Designing a minibinder for a peptidase A2 domain-containing protein

The target is a bacterial peptidase A2 domain-containing protein.

Target sequence: MPCLSGRFDPAIGPLLNVAVLPLGTITPAGLTVSSITTFPALLDTGATMTCISPSIASSLALRPIGMRTMVSATHSTPVNTYLVDLILPFGQAGFTMAGKEVMEFAAAPGSPYQMLVGRDIICRGTLALSFDGHYTFSL

Starting binder sequence: DDEFRIGFFIGEYAFVQVSEELFKELVKYLESGSVSFLKELLKKYGIDLSEEEVKKFLKNLKEYLNQ

Predicted starting complex, target first:
């Protein structure tokens, strides 16, 4: 089974680059793109849904399609949602999702990531983290 | 709407998404098919690549399958 592997900082978590594209960029016949912009994402088992920062939403000129409640252990907050097309690169391969609903989240200033890849994606595959700072992620 | 599809990068200038049907056929003929045969198979599915691009695509597909 193909997998992505690497090292991660235990204080942060495993990061990967995800292509976020406006809805409808990926077509059923495939896609030829002269360039693809990626954003750093945390593989986050604590996130129910995949999230993007407001900076990604504004840079892609996304319009909200609705709202959802973001629930933490201690409180909840309403956030915008968006439809996007995603590419998760695995070396020279990529897994794509067209029309994926994502939630907005407030990334901390100076954060090494602008996205959360949540359980809605992670649970379609396997994520393994080890004590020595290595991870594997397969879909 | 929640289905993953597989695709492949051809250098830094293209990403080619592969349907389930095409993927199954590519895997079936990967070892037995010539470059010219696989080029025609891809064209049948609307993916029109040069022979050089087909070779890059096949290299990436083989690397994916061998992980």
């Amino acid at each position: 089974m193909p997998c992505l592997s690497g090292r991660f900082d235990p204080a942060i978590g495993p990061l990967l680059n995800v292509a976020v594209l406006p809805l409808g960029t990926i077509t059923p016949a495939g896609l030829t793109v002269s360039s693809i912009t990626t954003f750093p994402a945390l593989l986050d088992t604590g996130a129910t849904m995949t999230c993007i920062s407001p900076s990604i939403a504004s840079s892609l000129a996304l319009r909200p399609i609705g709202m959802r409640t973001m629930v933490s252990a201690t409180h909840s907050t309403p956030v915008n949602t968006y439809l996007v097309d995603l590419i998760l690169p695995f070396g020279q391969a990529g897994f794509t999702m067209a029309g994926k609903e994502v939630m907005e989240f407030a990334a901390a200033p100076g954060s090494p990531y602008q996205m959360l890849v949540g359980r809605d994606i992670i649970c379609r595959g396997t994520l393994a983290l080890s004590f020595d700072g290595h991870y594997t992620f397969s879909l | 709407d929640d289905e993953f599809r597989i695709g492949f990068f051809i250098g830094e200038y293209a990403f080619v998404q592969v349907s389930e049907e095409l993927f199954k056929e590519l895997v079936k003929y990967l070892e037995s098919g010539s470059v010219s045969f696989l080029k025609e198979l891809l064209k049948k599915y609307g993916i029109d690549l040069s022979e050089e691009e087909v070779k890059k695509f096949l290299k990436n597909l083989k690397e994916y399958l061998n992980q």

Every structure and outcome here comes from a model's prediction, and none from an experiment.

Trial 1. Does changing the binder's F to N at position 8 and N to V at position 60 reduce its predicted hold on the target? Prediction: Yes, greatly. In the starting design, F8 on the first strand rests against target A93, and N60 on the third helix against target Q92. The variant cannot be placed reliably on the target. Losing an aromatic ring may undermine the strand, but either edit could be responsible. The starting design remains the parent sequence.

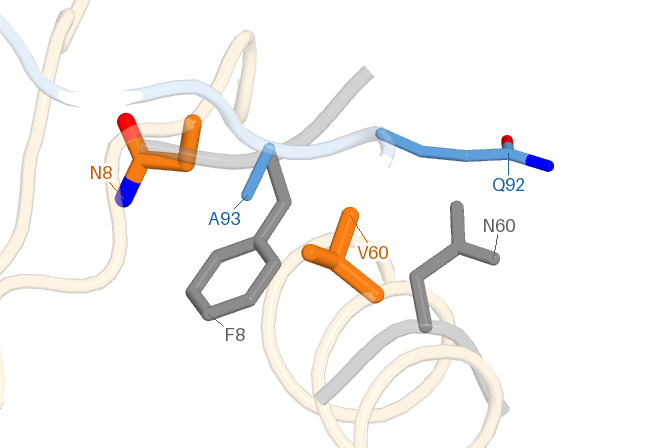
F to N at position 8 and N to V at position 60, with old side chains gray, new ones orange, and target Q92 and A93 blue. Each close-up shows one of several predicted models, with close polar atoms joined by dashes; a bond that most other predictions lack is treated as absent in the text.

Trial 2. Is the variant with A to T at position 14 a weaker or stronger predicted partner? Prediction: Stronger, it appears. Alanine, on the second strand, only grazes target T32 and V33, and threonine likewise grazes V33, S34 and I36. However, its binder neighbours Y13 and F15 gain backbone hydrogen bonds to target S35 and V33. Threonine's branched side chain favors an extended backbone, which may encourage this pairing. The edit is kept.

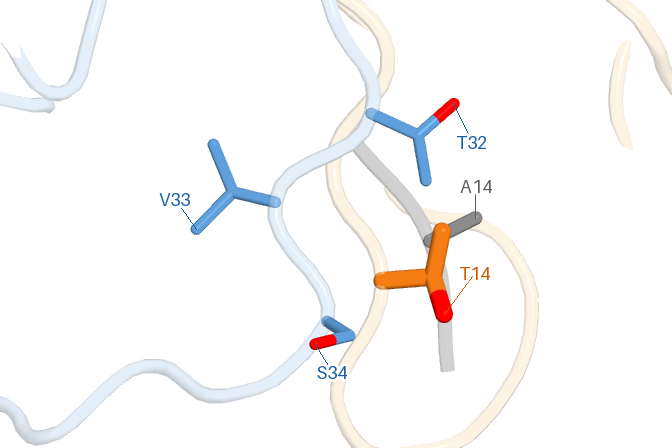
A to T at position 14, beside target T32, V33 and S34.

Trial 3. Do F to L at position 15 and N to S at position 60 tend to improve or spoil modelled binding? Prediction: They seem to do neither. Binder F15 touches target I87, G94 and T96, while leucine touches L31 and I87 and switches its backbone partner from V33 to L31. Serine still meets target Q92. New second-strand contacts may offset the loss of binder D2's salt bridge to target R124 and some of binder F9's packing. Neither edit is kept.

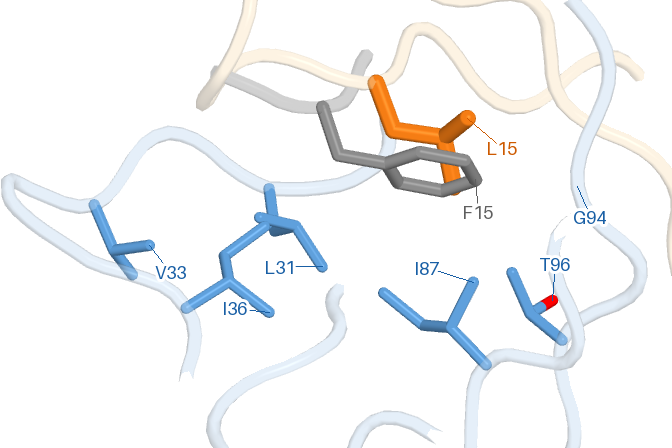
F to L at position 15, among target L31, V33, I87, G94 and T96.

Trial 4. Do E to K at position 3 and I to L at position 6 hurt or help predicted binding? Prediction: They help. Despite its reversed charge, position 3 still only brushes the target, and leucine lies against target F95 as isoleucine does. The gains are nearby: binder F4 reaches target L88 and T96, and binder F9 reaches target I87. The strand may settle more snugly, though neither edit can be credited alone. Both join the parent sequence.

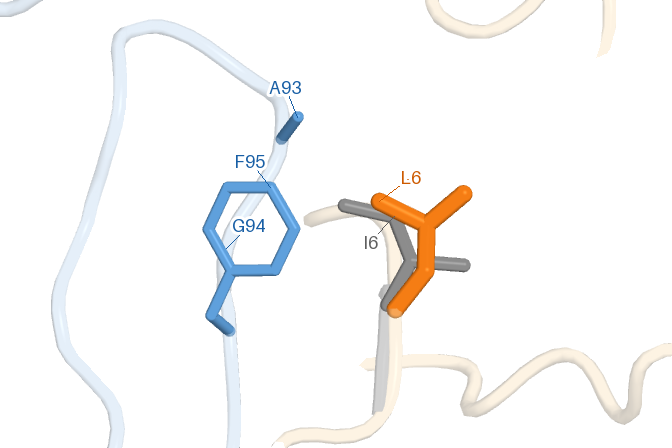
I to L at position 6, beside target A93, G94 and F95.

Trial 5. Is the variant with F to S at position 9 and T to F at position 14 expected to bind more strongly than the parent sequence? Prediction: No, far more weakly. Binder F9 nestles among target I36, I87, P89, Q92 and A93, and binder T14 hydrogen-bonds to target T32. No dependable complex emerges after the edits. Serine is probably too small and polar for that largely nonpolar patch, and phenylalanine lacks threonine's hydroxyl. Both are dropped.

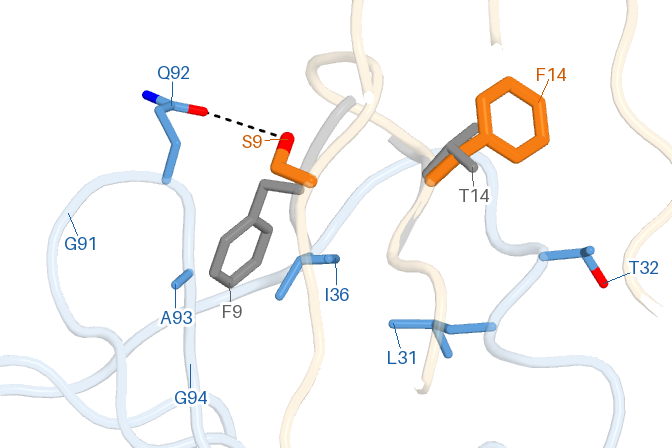
F to S at position 9 and T to F at position 14, near target T32, I36, Q92 and A93.

Trial 6. If we introduce L to P at position 6 and Y to N at position 13, does computed binding go down? Prediction: Yes, it drops. Proline retains leucine's contact with target F95, but binder D2 and F4 lose contacts. Position 13 moves its backbone pairing from target V33, its partner in the current parent sequence, to S35 and I36. Proline may distort the first strand, although the two effects cannot be separated here. The parent sequence stays.

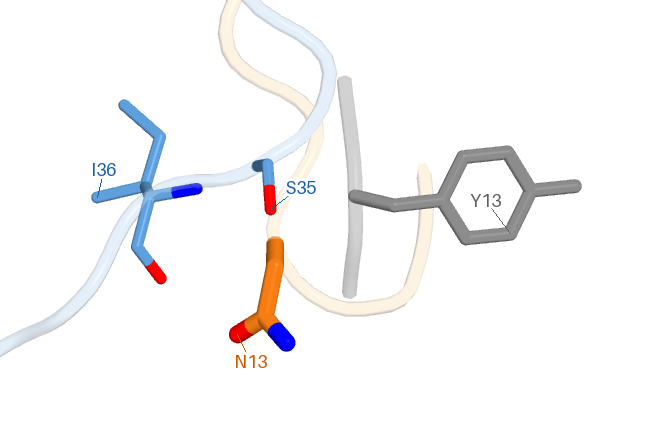
Y to N at position 13, near target S35 and I36, with the old binder overlaid on the new pose.

Trial 7. Do F to L at position 4 and E to D at position 31 loosen the modelled hold? Prediction: No, it becomes firmer. Binder F4 contacts target L88, F95, T96, M97, I121, R124 and L139, of which leucine keeps only M97, R124 and L139. Position 31, on the first helix, has no lasting target contact with either residue. The contacts alone do not explain the gain. Both edits are carried forward.

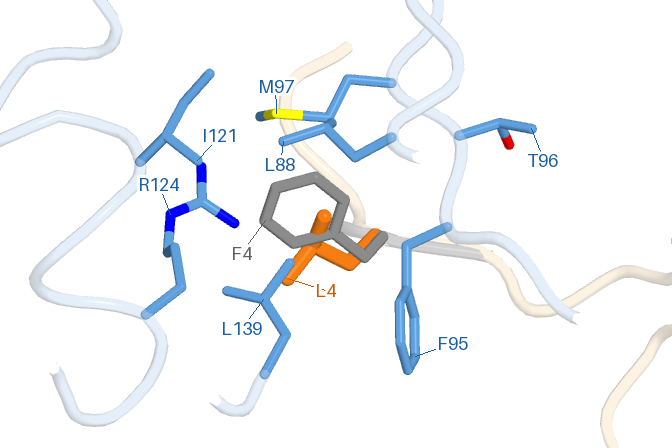
F to L at position 4, among target L88, F95, M97, I121, R124 and L139.

Trial 8. Does L to F at position 4 make a weaker or stronger predicted partner? Prediction: Weaker, it appears. This reversal leaves binder D31 in place, so it isolates position 4. The ring recovers its broad contacts, but binder T14 loses its hydrogen bond to target T32, and binder Q17 and I47 lose interactions with target A29. The smaller leucine may let the rest of the binder sit better, and it stays.

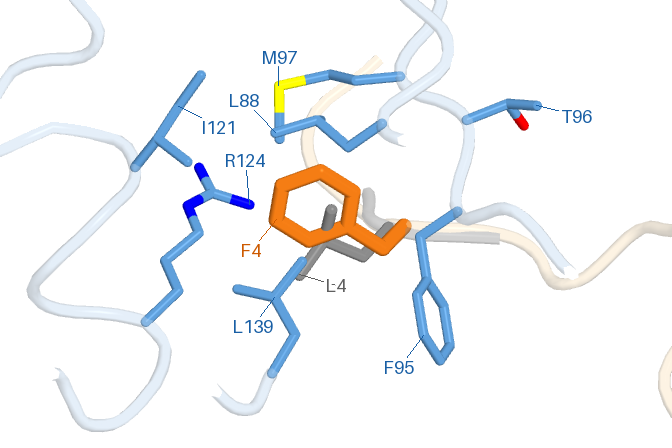
L to F at position 4, with target L88, F95, M97, I121, R124 and L139.

Trial 9. Does L to I at position 38 tend to improve or spoil computed binding? Prediction: It seems to do neither. This site on the binder's second helix makes no consistent target contact before or after. Exchanging nonpolar side chains of equal size there probably leaves the interface undisturbed. The parent sequence keeps leucine.

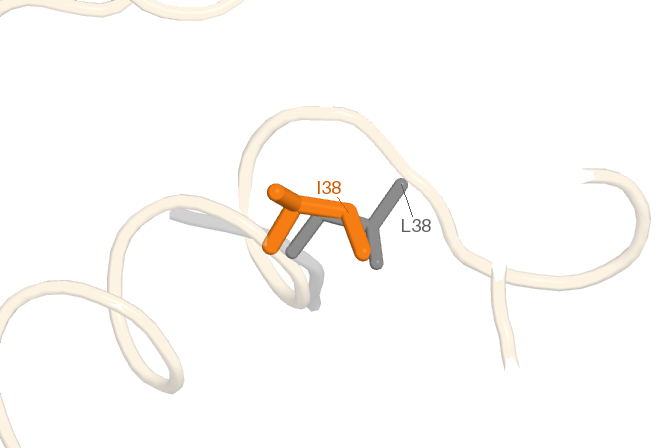
L to I at position 38, with no target residue near enough to show.

Trial 10. Do G to Q at position 7 and Y to I at position 13 hurt or help modelled binding? Prediction: They hurt badly. Binder G7 pairs with the backbone of target G94, while binder Y13 pairs with target V33 and leans on S34. The variant has no trustworthy bound arrangement to inspect. Glutamine may crowd a spot where glycine allows a close approach, but isoleucine could also contribute. Both are discarded.

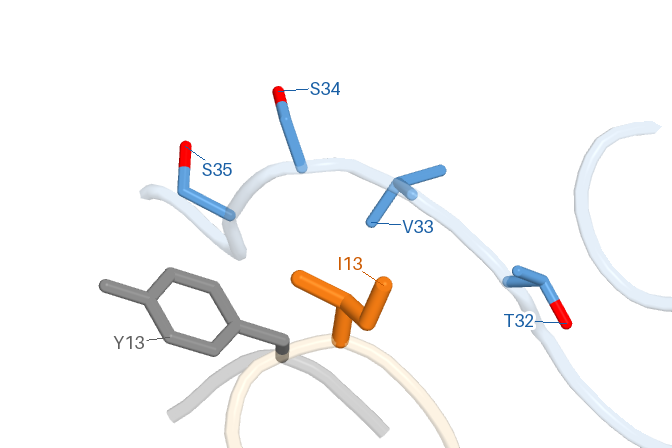
Y to I at position 13, beside target T32, V33, S34 and S35.

Trial 11. Is the variant with D to V at position 1 and Y to M at position 13 a stronger predicted binder than the parent sequence? Prediction: No, weaker. Binder D1 forms a backbone hydrogen bond with target A98, whereas valine finds no lasting contact. Methionine preserves the backbone pairing with target V33 but gives up tyrosine's contact with S34. Either loss could matter, and neither edit is kept.

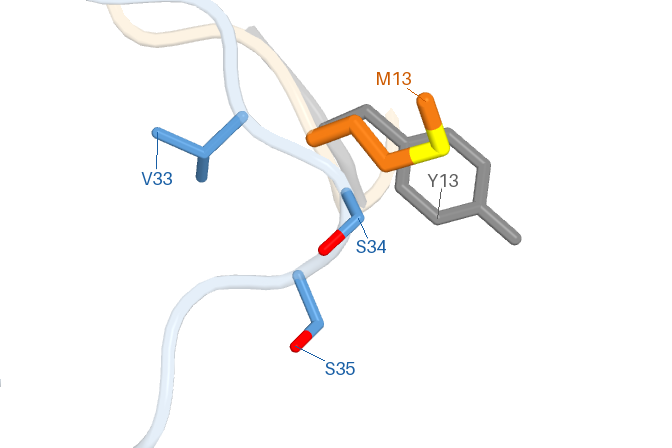
Y to M at position 13, beside target V33, S34 and S35.

Trial 12. If we introduce R to F at position 5 and Y to M at position 64, does expected binding go down? Prediction: Yes, it drops sharply. Position 5 still pairs with the backbone of target T96. On the third helix, tyrosine's contacts with target P2 and A93 give way to methionine's with M1 and P2. Binder D1 loses its bond to target A98, binder D2 its salt bridge, and binder F9 its contact with target I36. These indirect losses may explain the fall. The parent sequence stays.

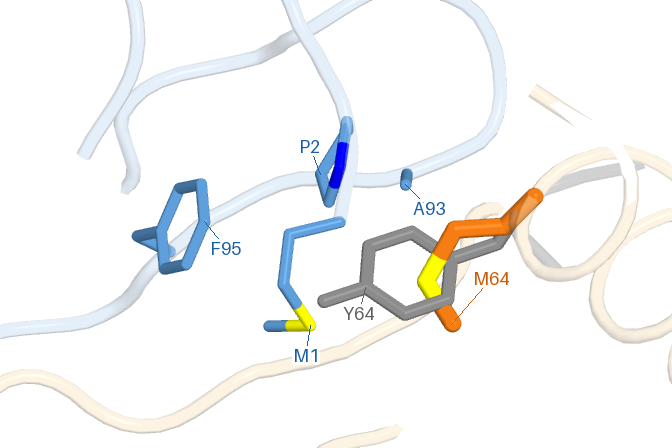
Y to M at position 64, near target M1, P2, A93 and F95.

Trial 13. Do Y to N at position 13 and N to S at position 60 reduce the predicted hold? Prediction: Yes, it is reduced. Position 13 shifts its backbone pairing from target V33 to S35, and serine only skims target Q92, where asparagine sits closely. Binder D1, T14 and Q17 also lose hydrogen bonds, suggesting a less favorable alignment along the target. The pair is set aside.

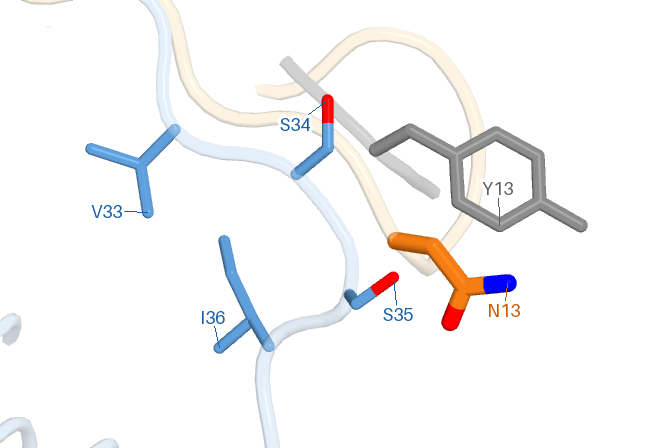
Y to N at position 13, alongside target V33, S34, S35 and I36.

Trial 14. Is the variant with D to Y at position 1 and I to M at position 47 a weaker or stronger modelled partner? Prediction: Much weaker, it appears. Tyrosine, like valine earlier, loses the backbone bond to target A98. The binder's loop residue I47 rests on target A29, which methionine hardly reaches, and binder T14's bond to target T32 disappears. Loosening separate parts of the interface together may account for the large drop. Neither edit is kept.

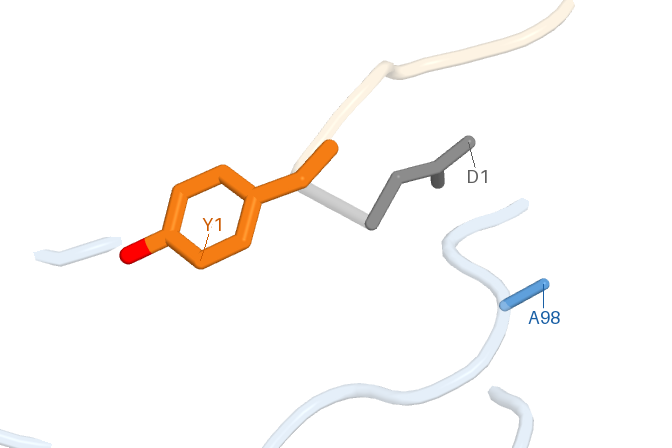
D to Y at position 1, near target A98.

Trial 15. Is the variant with Y to N at position 13 and L to I at position 41 a stronger computed binder than the parent sequence? Prediction: Yes, stronger. Asparagine gives up the contact with target S34 but this time keeps the backbone pairing with V33, and binder E12 gains a backbone bond to target I36. Position 41, on the second helix, has no regular target contact either way. Asparagine pairs with target S35 in trials 6 and 13, so its effect may depend on the accompanying edit and the strand's alignment. Both edits are carried forward.

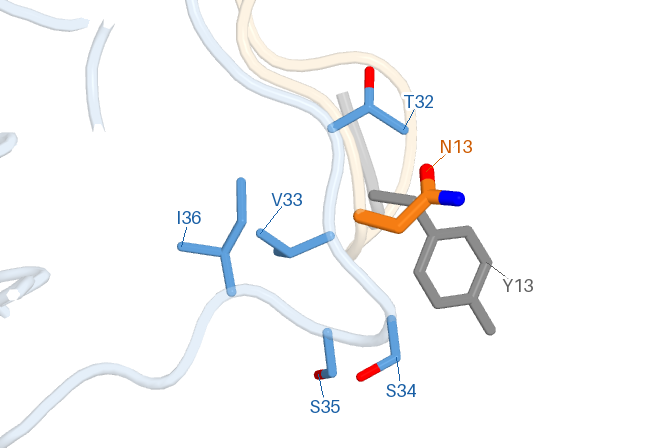
Y to N at position 13, along the target stretch from T32 to I36.

Trial 16. Does L to P at position 6 hurt or help predicted binding? Prediction: It hurts greatly. Proline still touches target F95, but binder F9 loses target I87, binder E12 loses its bond to target I36, and binder N13 slips from target V33 to S35. Proline restricts the backbone and lacks an amide hydrogen, so it probably distorts the first strand and displaces the second. Leucine stays.

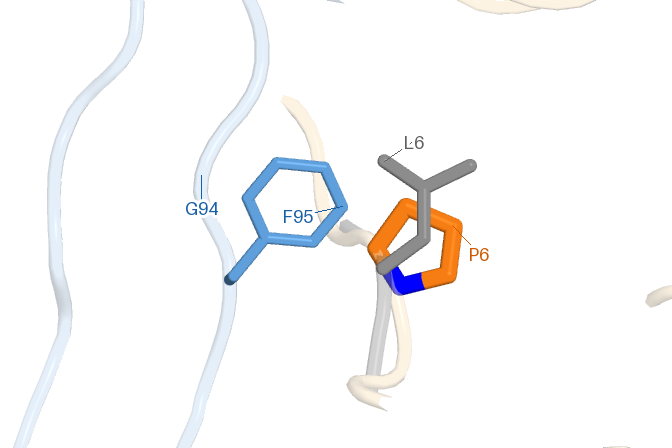
L to P at position 6, beside target G94 and F95.

Trial 17. Do D to W at position 2 and Q to W at position 67 give a stronger modelled binder than the parent sequence? Prediction: No, a weaker one. Binder D2 makes a salt bridge and a backbone hydrogen bond with target R124. Tryptophan trades these for packing against target M97, K100, I121 and R124, while binder L4 loses touch with that arginine. Position 67 loses its faint contact with target P2 and C3. Bulk seems a poor substitute for the charge pair, though the edits are not tested separately. Both are dropped.

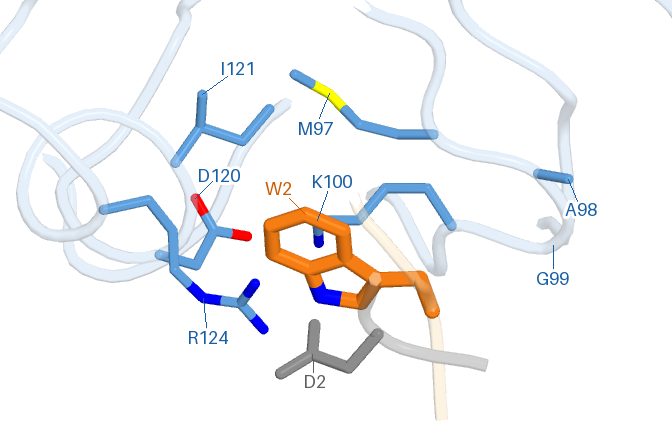
D to W at position 2, among target M97, K100, I121 and R124.

Trial 18. If we introduce V to W at position 16 and I to T at position 47, does computed binding go down? Prediction: Yes, it drops. Both residues at position 16 merely graze target A29, while threonine loses isoleucine's packing against it. Binder F9 also comes away from target I36, I87 and P89. The bulky tryptophan or the smaller, more polar threonine may shift how the binder sits. The parent sequence stays.

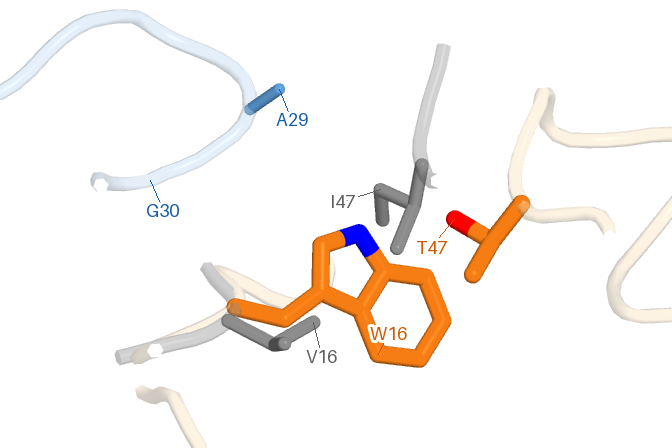
V to W at position 16 and I to T at position 47, near target A29 and G30.

Trial 19. Do R to K at position 5 and L to I at position 6 reduce the expected hold? Prediction: Yes, by a large margin. These conservative edits preserve position 5's backbone bond to target T96 and position 6's contact with target F95, so local contacts do not explain the result. Farther away, binder E12, T14 and Q17 lose hydrogen bonds to target I36, T32 and P28, suggesting that small changes on the first strand can unsettle the second. Neither edit is kept.

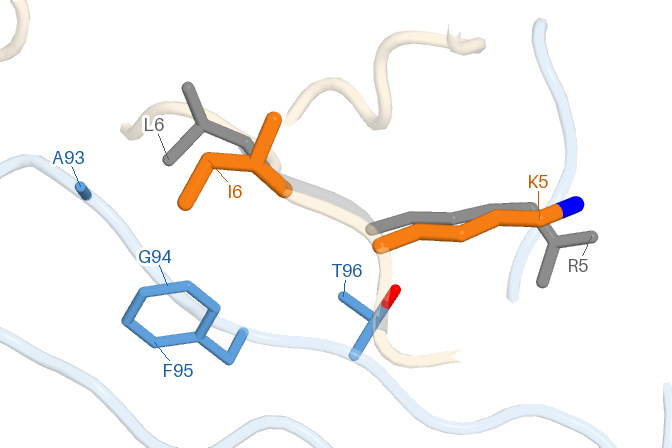
R to K at position 5 and L to I at position 6, beside target A93, G94, F95 and T96.

The best design overall comes from trial 15 and is predicted to bind far better than the start. It carries E to K at position 3, F to L at position 4, I to L at position 6, Y to N at position 13, A to T at position 14, E to D at position 31 and L to I at position 41.

Final binder sequence: DDKLRLGFFIGENTFVQVSEELFKELVKYLDSGSVSFLKEILKKYGIDLSEEEVKKFLKNLKEYLNQ

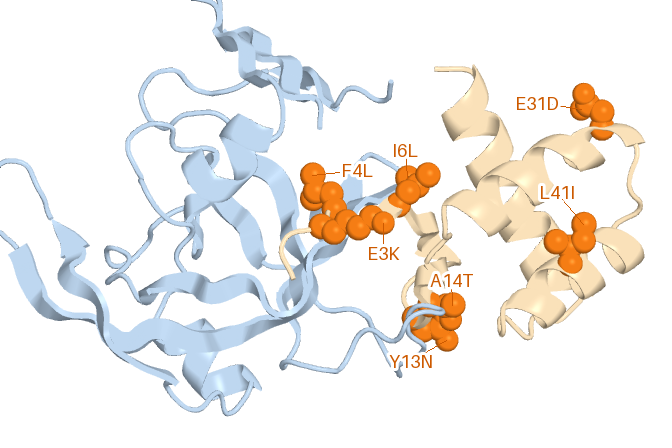
The final complex, with the target pale blue, the binder pale orange, and side chains that differ from the start as orange spheres.

For this target, the predictions favor a binder that pairs its backbone with two stretches of chain. Binder R5, G7 and F9 pair with target T96, G94 and Q92, while binder E12, N13, F15 and Q17 pair with target I36, V33, L31 and A29. Strand-friendly threonine at position 14 helps on its own, whereas asparagine at position 13 appears to depend on context.

Around those strands, the favored design has an acidic side chain at position 2 for target R124, leucine at position 4 for target M97 and L139, and leucine at position 6 for target F95. Its large nonpolar F9 covers target I36, I87 and P89, its F15 also meets I87, where leucine seems tolerable, and its I47 and Y64 rest on target A29 and P2.

The predictions argue most directly against proline at position 6 and phenylalanine at position 4. Paired edits also suggest caution about a side chain at position 7, a small polar residue at position 9, or replacing binder D1, D2, R5, I47 or Y64. Above all, they favor side chains that keep both strands seated, even over ones that touch more of the target.